Mutating a minibinder against a barstar domain protein

The target was a barstar (barnase inhibitor) domain-containing protein from Betaproteobacteria.

Target sequence: MSTSTAPRPLTALLADLSRAGVRPLPPGSAERLAAAASQIGFSCARIDLGDCEDKAALLARIATALAFPRWFGHNWDALADCLGDLGWHPAKGHVLLLEHAGSFRERHTEDFETLLAILRESAALWAGEQLAFWAFVDLSGPDAG

Starting binder sequence: RSKREKRELIRRLLELHARGADYGDLREFAREEGFDVRSPFFRRVTRKILLEGASAEALEALL

A model of the two together, with the target as the first chain:
């Protein structure tokens, strides 16, 4: 893709359907990604996992950030169904920022891997609808510092 | 679902939306009518209605 000598703007990155999916969250980028999403009509949900203690709390935080309807069943299948729906939250694309996930990932590795699998499936589903679905995930461990 | 049934669903969803129905109302209506509310068709129709304000003519192209 031909571009200027300046770095590619985040709005152009987010709009690139071919690159959309589950990605590491670059350090210090959450606010810039949220701003870029807003500029192009994408939703942006920030989900802080820094003090998230278990699966139930994880599901509740995602549901709150994306304004899941009251019929959300609070389980993995229900999460997948809601992420593949999002009709109550229409946008030109979706960005999820899963921040500070290191402790949760270490303490709840299986649940974290299940979450990632669901996010990947959601991105694939939306790509088939020609809609970018991004999940930027803090993949650093608690000892990354 | 046949093209004819899909066209009728579009008409009904537009009528409901014009009367103030939100996404939950549209979804419940379609589910009660036996449509698969997780289908690409339903997702595309409701997004065009709710995000784009699409006309019946524009929605016809999804059939």
């Amino acid at each position: 893709m031909s571009t200027s000598t300046a770095p590619r703007p985040l709005t152009a990155l987010l709009a690139d359907l071919s690159r959309a999916g589950v990605r590491p969250l670059p350090p210090g980028s959450a606010e810039r990604l949220a701003a870029a999403a807003s500029q192009i009509g994408f939703s942006c949900a920030r989900i802080d996992l820094g003090d998230c203690e278990d699966k139930a709390a994880l599901l509740a935080r995602i549901a709150t950030a994306l304004a899941f309807p009251r019929w959300f069943g609070h389980n993995w299948d229900a999460l997948a169904d809601c992420l593949g729906d999002l009709g109550w939250h229409p946008a030109k694309g979706h960005v999820l920022l899963l921040e500070h996930a290191g402790s949760f990932r270490e303490r709840h590795t299986e649940d974290f891997e299940t979450l990632l699998a669901i996010l990947r499936e959601s991105a694939a589903l939306w790509a088939g609808e020609q809609l970018a679905f991004w999940a930027f995930v803090d993949l650093s461990g608690p000892d990354a510092g | 679902r046949s093209k004819r049934e899909k066209r009728e669903l579009i008409r009904r969803l537009l009528e409901l939306h014009a009367r103030g129905a939100d996404y939950g109302d549209l979804r419940e209506f379609a589910r009660e009518e036996g449509f698969d509310v997780r289908s690409p068709f339903f997702r595309r129709v409701t997004r065009k209605i709710l995000l784009e304000g699409a006309s019946a003519e524009a929605l016809e192209a999804l059939l």

Every structure and binding outcome described here was computed, not measured.

Design 1. R27S and L50F were made in the starting binder, the first reference. Arg27, on helix 2, had lain against target Trp71 and formed a salt bridge with target Asp85; Leu50, on helix 3, had grazed target Gly87 and Pro90. Taken together, the mutations appeared to strongly disfavor predicted binding. No reliable complex emerged. Serine lacks arginine's reach and charge, a plausible cause, though Phe50 may have contributed.

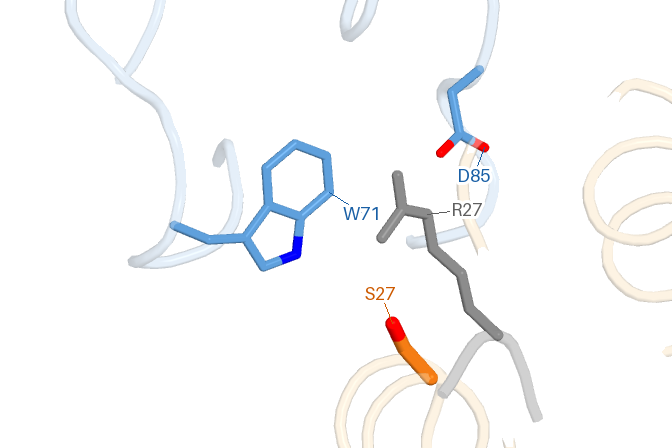
R27S near target Trp71 and Asp85, with the old side chain gray, the new one orange and target residues blue. Each close-up shows one of several predicted models, with close polar atoms joined by dashes; the text follows the consensus of the predictions, so the two can differ.

Design 2. R44N replaced a salt bridge partner of target Glu129, and L51E replaced a helix 3 leucine resting on target Pro90 and Ala91. With both in place, predicted binding fell steeply. The binder could not be placed with confidence. Losing a charge pair or bringing a carboxylate onto a nonpolar patch could each have been responsible.

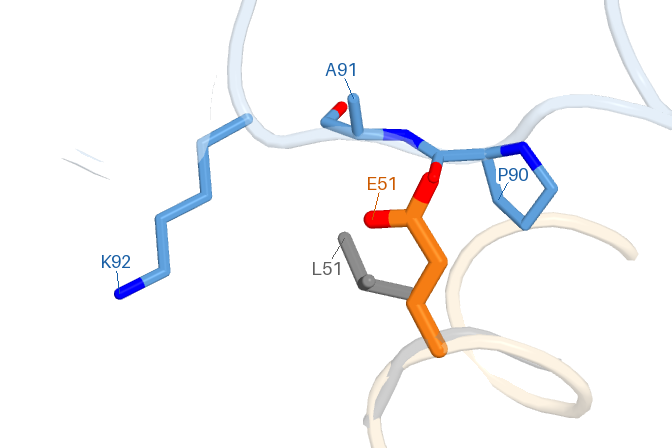
L51E by target Pro90, Ala91 and Lys92, with the variant overlaid on the reference pose.

Design 3. Y23T was paired with L51M. Tyr23, on helix 2, had hydrogen-bonded to target Asp85 and packed against that residue, Gly87 and Trp88; Leu51 had covered target Pro90 and Ala91. In silico, affinity declined sharply relative to the reference. The binding mode became uncertain. Methionine stays hydrophobic, so suspicion fell more on threonine, whose hydroxyl cannot reach as far as tyrosine's.

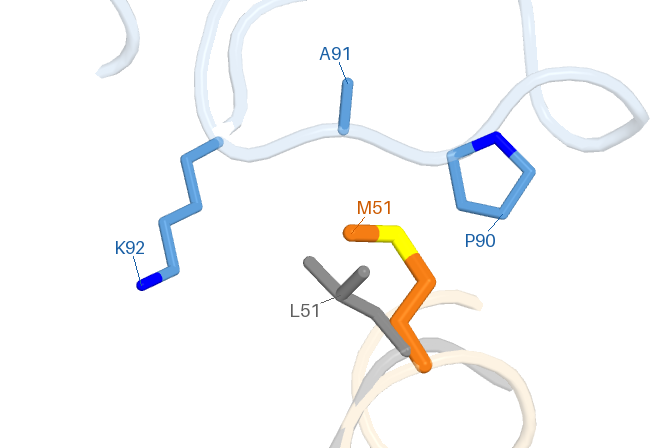
L51M by target Pro90, Ala91 and Lys92, superimposed on the reference pose.

Design 4. Y23W changed the tyrosine at target Asp85, Gly87 and Trp88, while R38H changed a loop arginine salt-bridged to target Asp81. The variant was expected to fall far short of the reference in binding. It had no dependable pose. Tryptophan is bulkier than tyrosine and lacks its hydroxyl, and histidine is mostly uncharged, so both aspartates may have lost their partners.

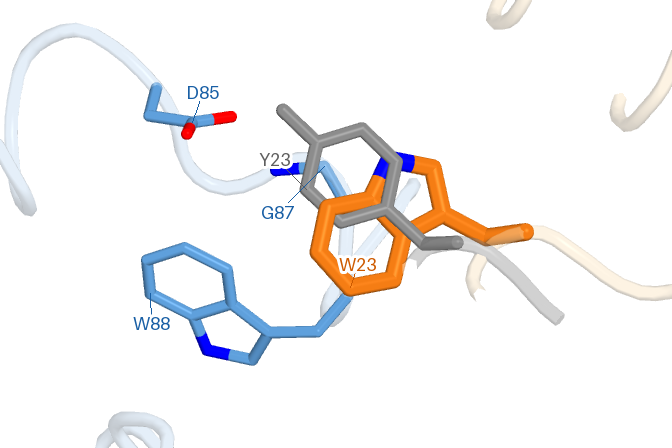
Y23W beside target Asp85, Gly87 and Trp88.

Design 5. P40H and R47S both lay on helix 3, where Pro40 had brushed target Glu129 and Arg47 had packed against target Leu131. The pair appeared to weigh heavily against predicted binding. The modelled arrangement was unreliable. Arginine's long aliphatic stem can cover a leucine as serine cannot, although crowding by His40 was also possible.

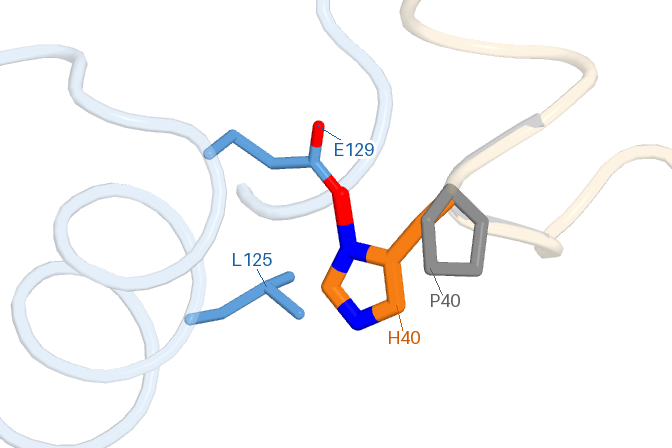
P40H near target Leu125 and Glu129.

Design 6. G24E added a side chain on helix 2, where glycine had made no lasting target contact, and R38K changed the partner of target Asp81. With these in place, predicted binding rose, and this design became the reference. Glu24 lay against target Pro69 and hydrogen-bonded to target Trp71, while Lys38 kept the salt bridge. The added contacts, perhaps with a steadier helix, were the likelier source of the gain, but neither mutation was tested alone.

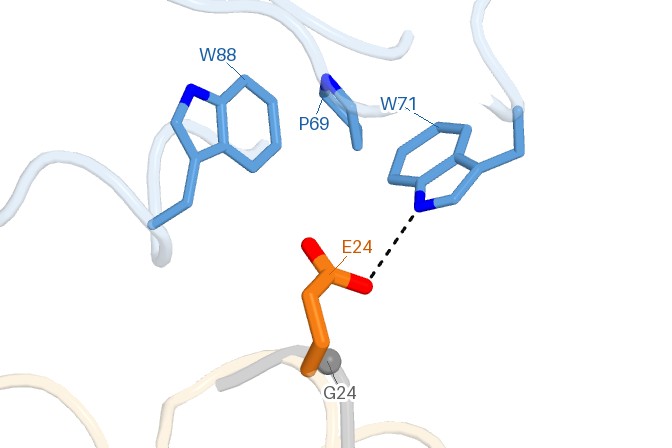
G24E with target Pro69, Trp71 and Trp88.

Design 7. R43K was combined with L51A. Arg43, on helix 3, had packed against target Trp126 and paired with target Glu129; Leu51 had rested on target Pro90 and Ala91. Computed affinity declined relative to the reference. No trustworthy pose was found. Lysine preserves the charge, whereas alanine gives up most of leucine's nonpolar surface, making L51A the more probable cause.

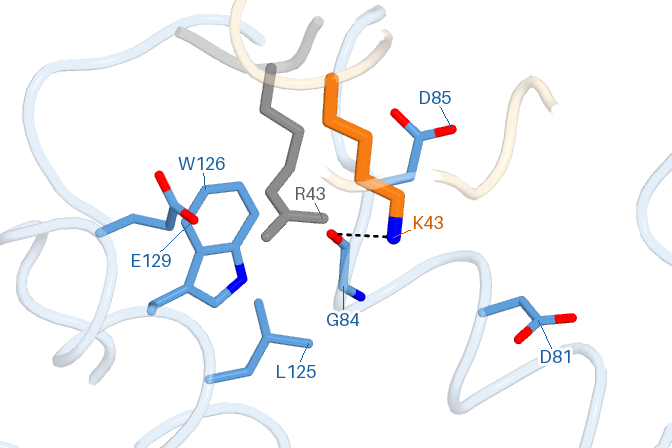
R43K among target Asp81, Gly84, Asp85, Leu125, Trp126 and Glu129.

Design 8. R43K again replaced the arginine at target Trp126 and Glu129, this time with G53N, at a loop position without steady target contact. The variant was expected to surpass the reference in binding, and it took over that role. Lys43 hydrogen-bonded to the backbone of target Gly84 in place of arginine's contacts, Asn53 stayed off the target, and binder Pro40 lost its packing against target Glu129. These contacts did not clearly explain the gain, but lysine's acceptability here further implicated L51A in design 7.

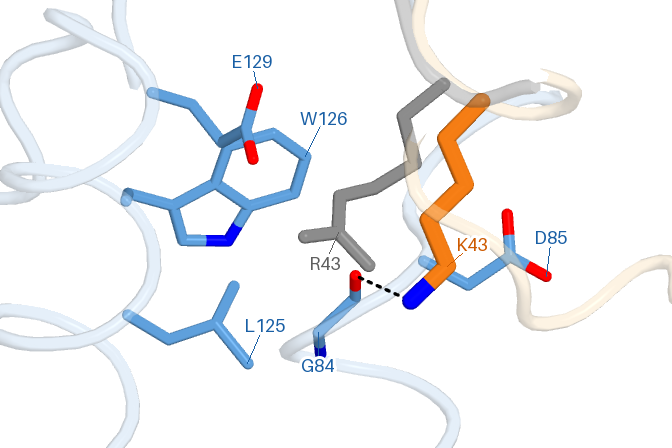
R43K with target Gly84, Asp85, Leu125, Trp126 and Glu129.

Design 9. Y23H altered the hydrogen-bond donor to target Asp85, and L51Y altered the leucine now touching target Pro90, Ala91 and Lys92. Together they appeared highly unfavorable to predicted binding. The binder's position was left unresolved. Histidine may have been too short to stand in for tyrosine, or Tyr51 a poor fit for the target loop.

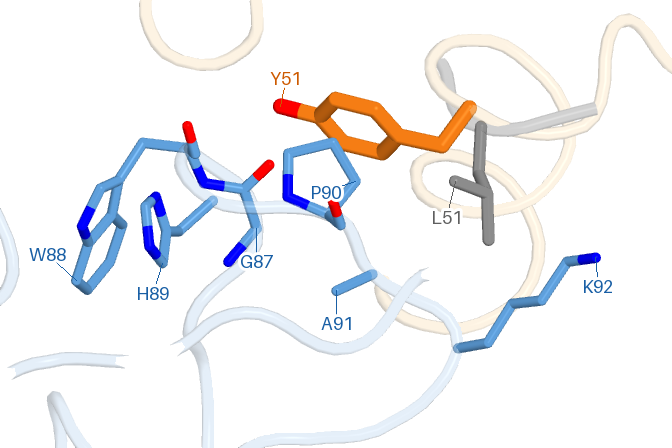
L51Y near target Gly87, Trp88, His89, Pro90, Ala91 and Lys92, with the variant set onto the reference pose.

Design 10. K43R reverted the lysine bonded to the backbone of target Gly84, and R44Q replaced the arginine paired with target Glu129. With both present, predicted binding stayed about level, and the reference was kept. Arg43 packed against target Leu125 and Trp126 and bridged to Glu129, while Gln44 made no consistent contact. One cation seemed to have taken over from another, suggesting that Arg44 was replaceable and shifting suspicion in design 2 toward L51E.

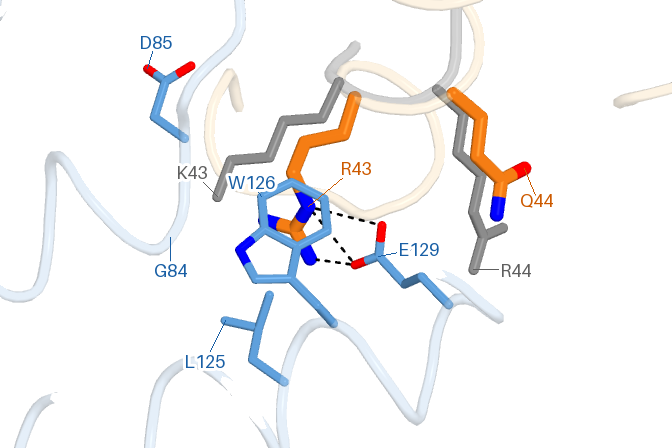
K43R and R44Q with target Gly84, Asp85, Leu125, Trp126 and Glu129.

Design 11. R27Q changed the arginine spanning target Trp71 and Asp85, and L51E the leucine on target Pro90, Ala91 and Lys92. In silico, affinity dropped far below that of the reference. No convincing complex formed. Glutamine cannot make a salt bridge, and any attraction between Glu51 and target Lys92 was apparently insufficient to rescue the pair.

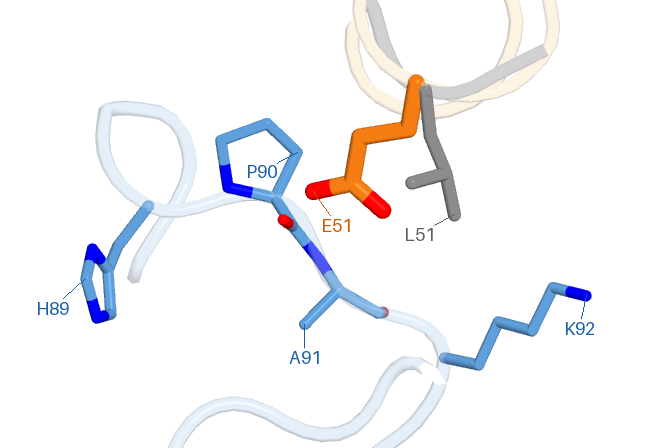
L51E near target His89, Pro90, Ala91 and Lys92, overlaid on the reference pose.

Design 12. P40A and R44Q flanked target Glu129, which Pro40 had touched lightly and Arg44 had held in a salt bridge. The variant was expected to bind far better than the reference, and replaced it. Ala40 packed against Glu129, while Gln44 only skimmed it. Binder Lys43 gained a salt bridge to Glu129 and contact with target Trp126, retaining its bond to target Gly84. A smaller residue at 40 and the removal of a competing cation may have let the lysine serve all three. R44Q had brought no net gain alongside Arg43 in design 10, so the combination probably mattered.

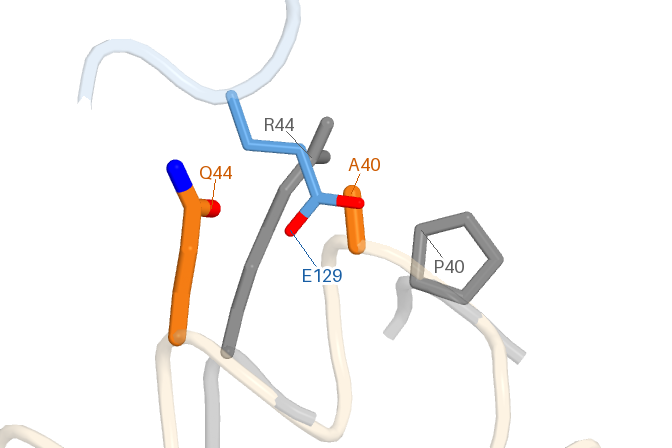
P40A and R44Q around target Glu129.

Design 13. Y23L and K43L put leucines in place of the tyrosine bonded to target Asp85 and the lysine engaging target Gly84, Trp126 and Glu129. Jointly, they appeared to disfavor predicted binding severely. The docking geometry was uncertain. Leucine can pack but offers neither a side-chain hydrogen bond nor a charge, which probably left target polar groups unpartnered at both sites.

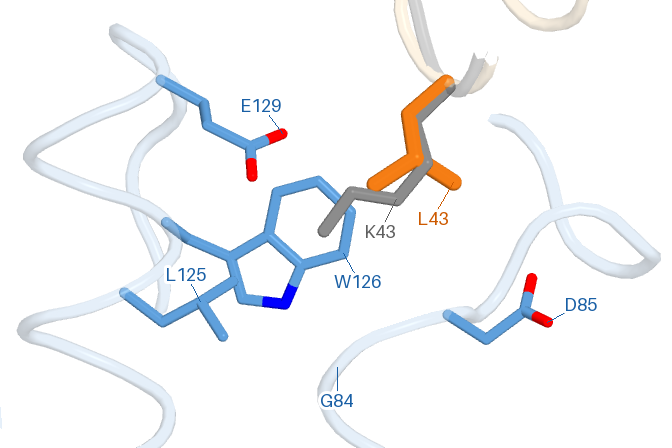
K43L among target Gly84, Asp85, Leu125, Trp126 and Glu129, superimposed on the reference pose.

Design 14. R47G and L51S shortened residues one turn apart on helix 3, which had covered target Leu131 and target Pro90 to Lys92, respectively. With these in place, predicted binding fell markedly. No well-defined pose remained. Both mutations removed packing surface, and glycine may also have loosened the helix.

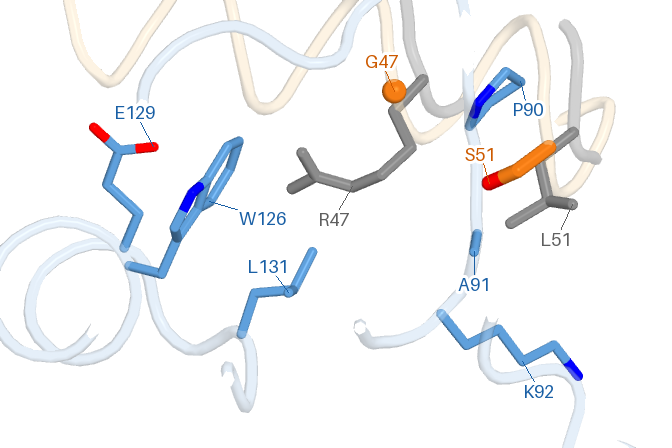
R47G and L51S with target Pro90, Ala91, Lys92, Trp126, Glu129 and Leu131.

Design 15. R27P replaced the arginine at target Trp71 and Asp85, and L51F the leucine at target Pro90 to Lys92. Modelled affinity declined greatly relative to the reference. The complex could not be modelled reliably. Proline removes the charge and tends to break a helix, so this design said little about phenylalanine at 51.

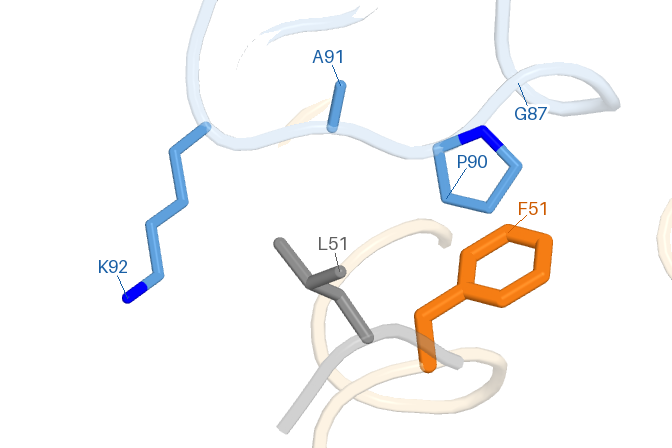
L51F beside target Gly87, Pro90, Ala91 and Lys92.

Design 16. E24G and K43R restored two starting residues. Glu24 had hydrogen-bonded to target Trp71, and Lys43 had engaged target Gly84, Trp126 and Glu129. The variant was expected to bind much more weakly than the reference. Gly24 made no sustained contact; Arg43 packed against target Leu125 and Trp126 and paired with Glu129, but missed Gly84. Two hydrogen bonds were thus lost. Since arginine had been tolerated in design 10, E24G was a likely contributor, though its share was not isolated.

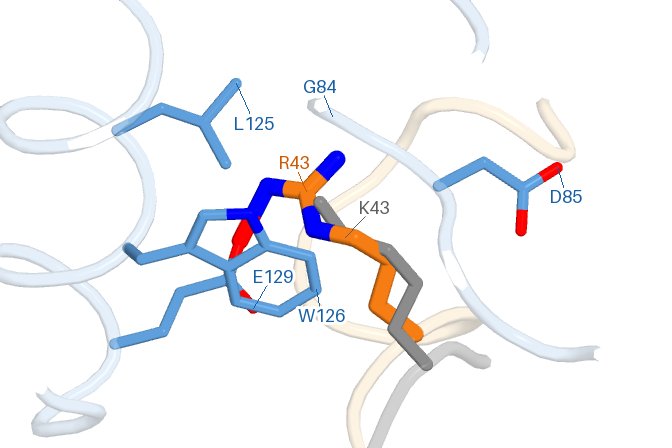
K43R with target Gly84, Asp85, Leu125, Trp126 and Glu129.

Design 17. R27H changed the partner of target Trp71 and Asp85, and L50E changed a leucine now packed against target Pro90. In combination, they appeared strongly detrimental to predicted binding. The binder adopted a different pose, in which neither new residue held a target contact. Losing the cation beside an aspartate and adding a charge beside a proline could both have undermined the original arrangement.

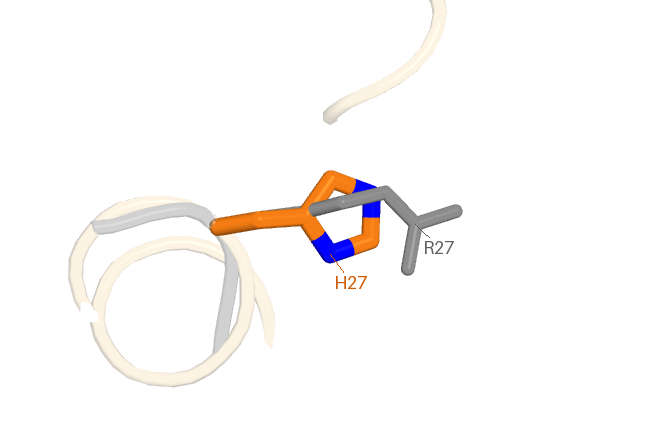
R27H, with the reference binder laid onto the variant's pose and no target residue near enough to draw.

The best binder overall was design 12, which carried G24E, R38K, P40A, R43K, R44Q and G53N. It had a confidently modelled interface and was predicted to bind far better than the starting binder.

Final binder sequence: RSKREKRELIRRLLELHARGADYEDLREFAREEGFDVKSAFFKQVTRKILLENASAEALEALL

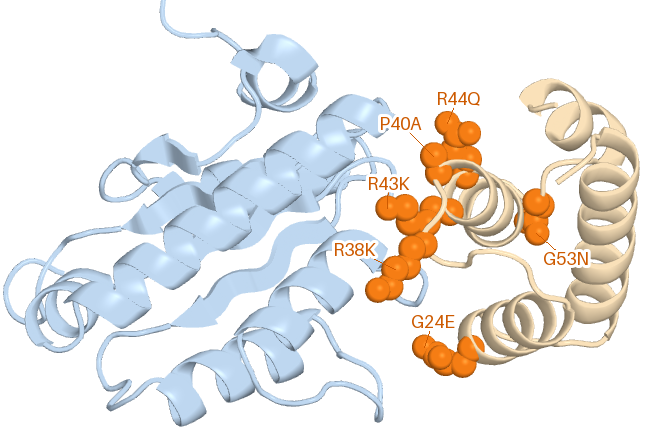
The final complex, with the target pale blue, the binder pale orange and side chains that differ from the start as orange spheres.

Every design changed two residues, so preferences at single positions remained inferences. The predictions favored meeting the target's acidic residues with long cationic side chains: Arg27 at target Asp85 and Trp71, lysine or arginine at 38 for target Asp81, and Lys43 between target Gly84, Trp126 and Glu129. Lys43 did best with a small Ala40 and a neutral Gln44 nearby. On helix 2, they also favored Tyr23, with its hydroxyl for target Asp85 and its ring for target Gly87 and Trp88, and Glu24 as a hydrogen-bond acceptor for target Trp71. On helix 3, they favored nonpolar coverage, with Arg47's long side chain on target Leu131 and leucines at 50 and 51 on the target loop around Pro90.

The predictions argued against replacing Tyr23, Arg27, Arg47, Leu50 or Leu51, since every design that did so fared worse. They also discouraged removing the positive charge at 38 or 43, returning to glycine at 24, and placing acidic or very small side chains against target Pro90.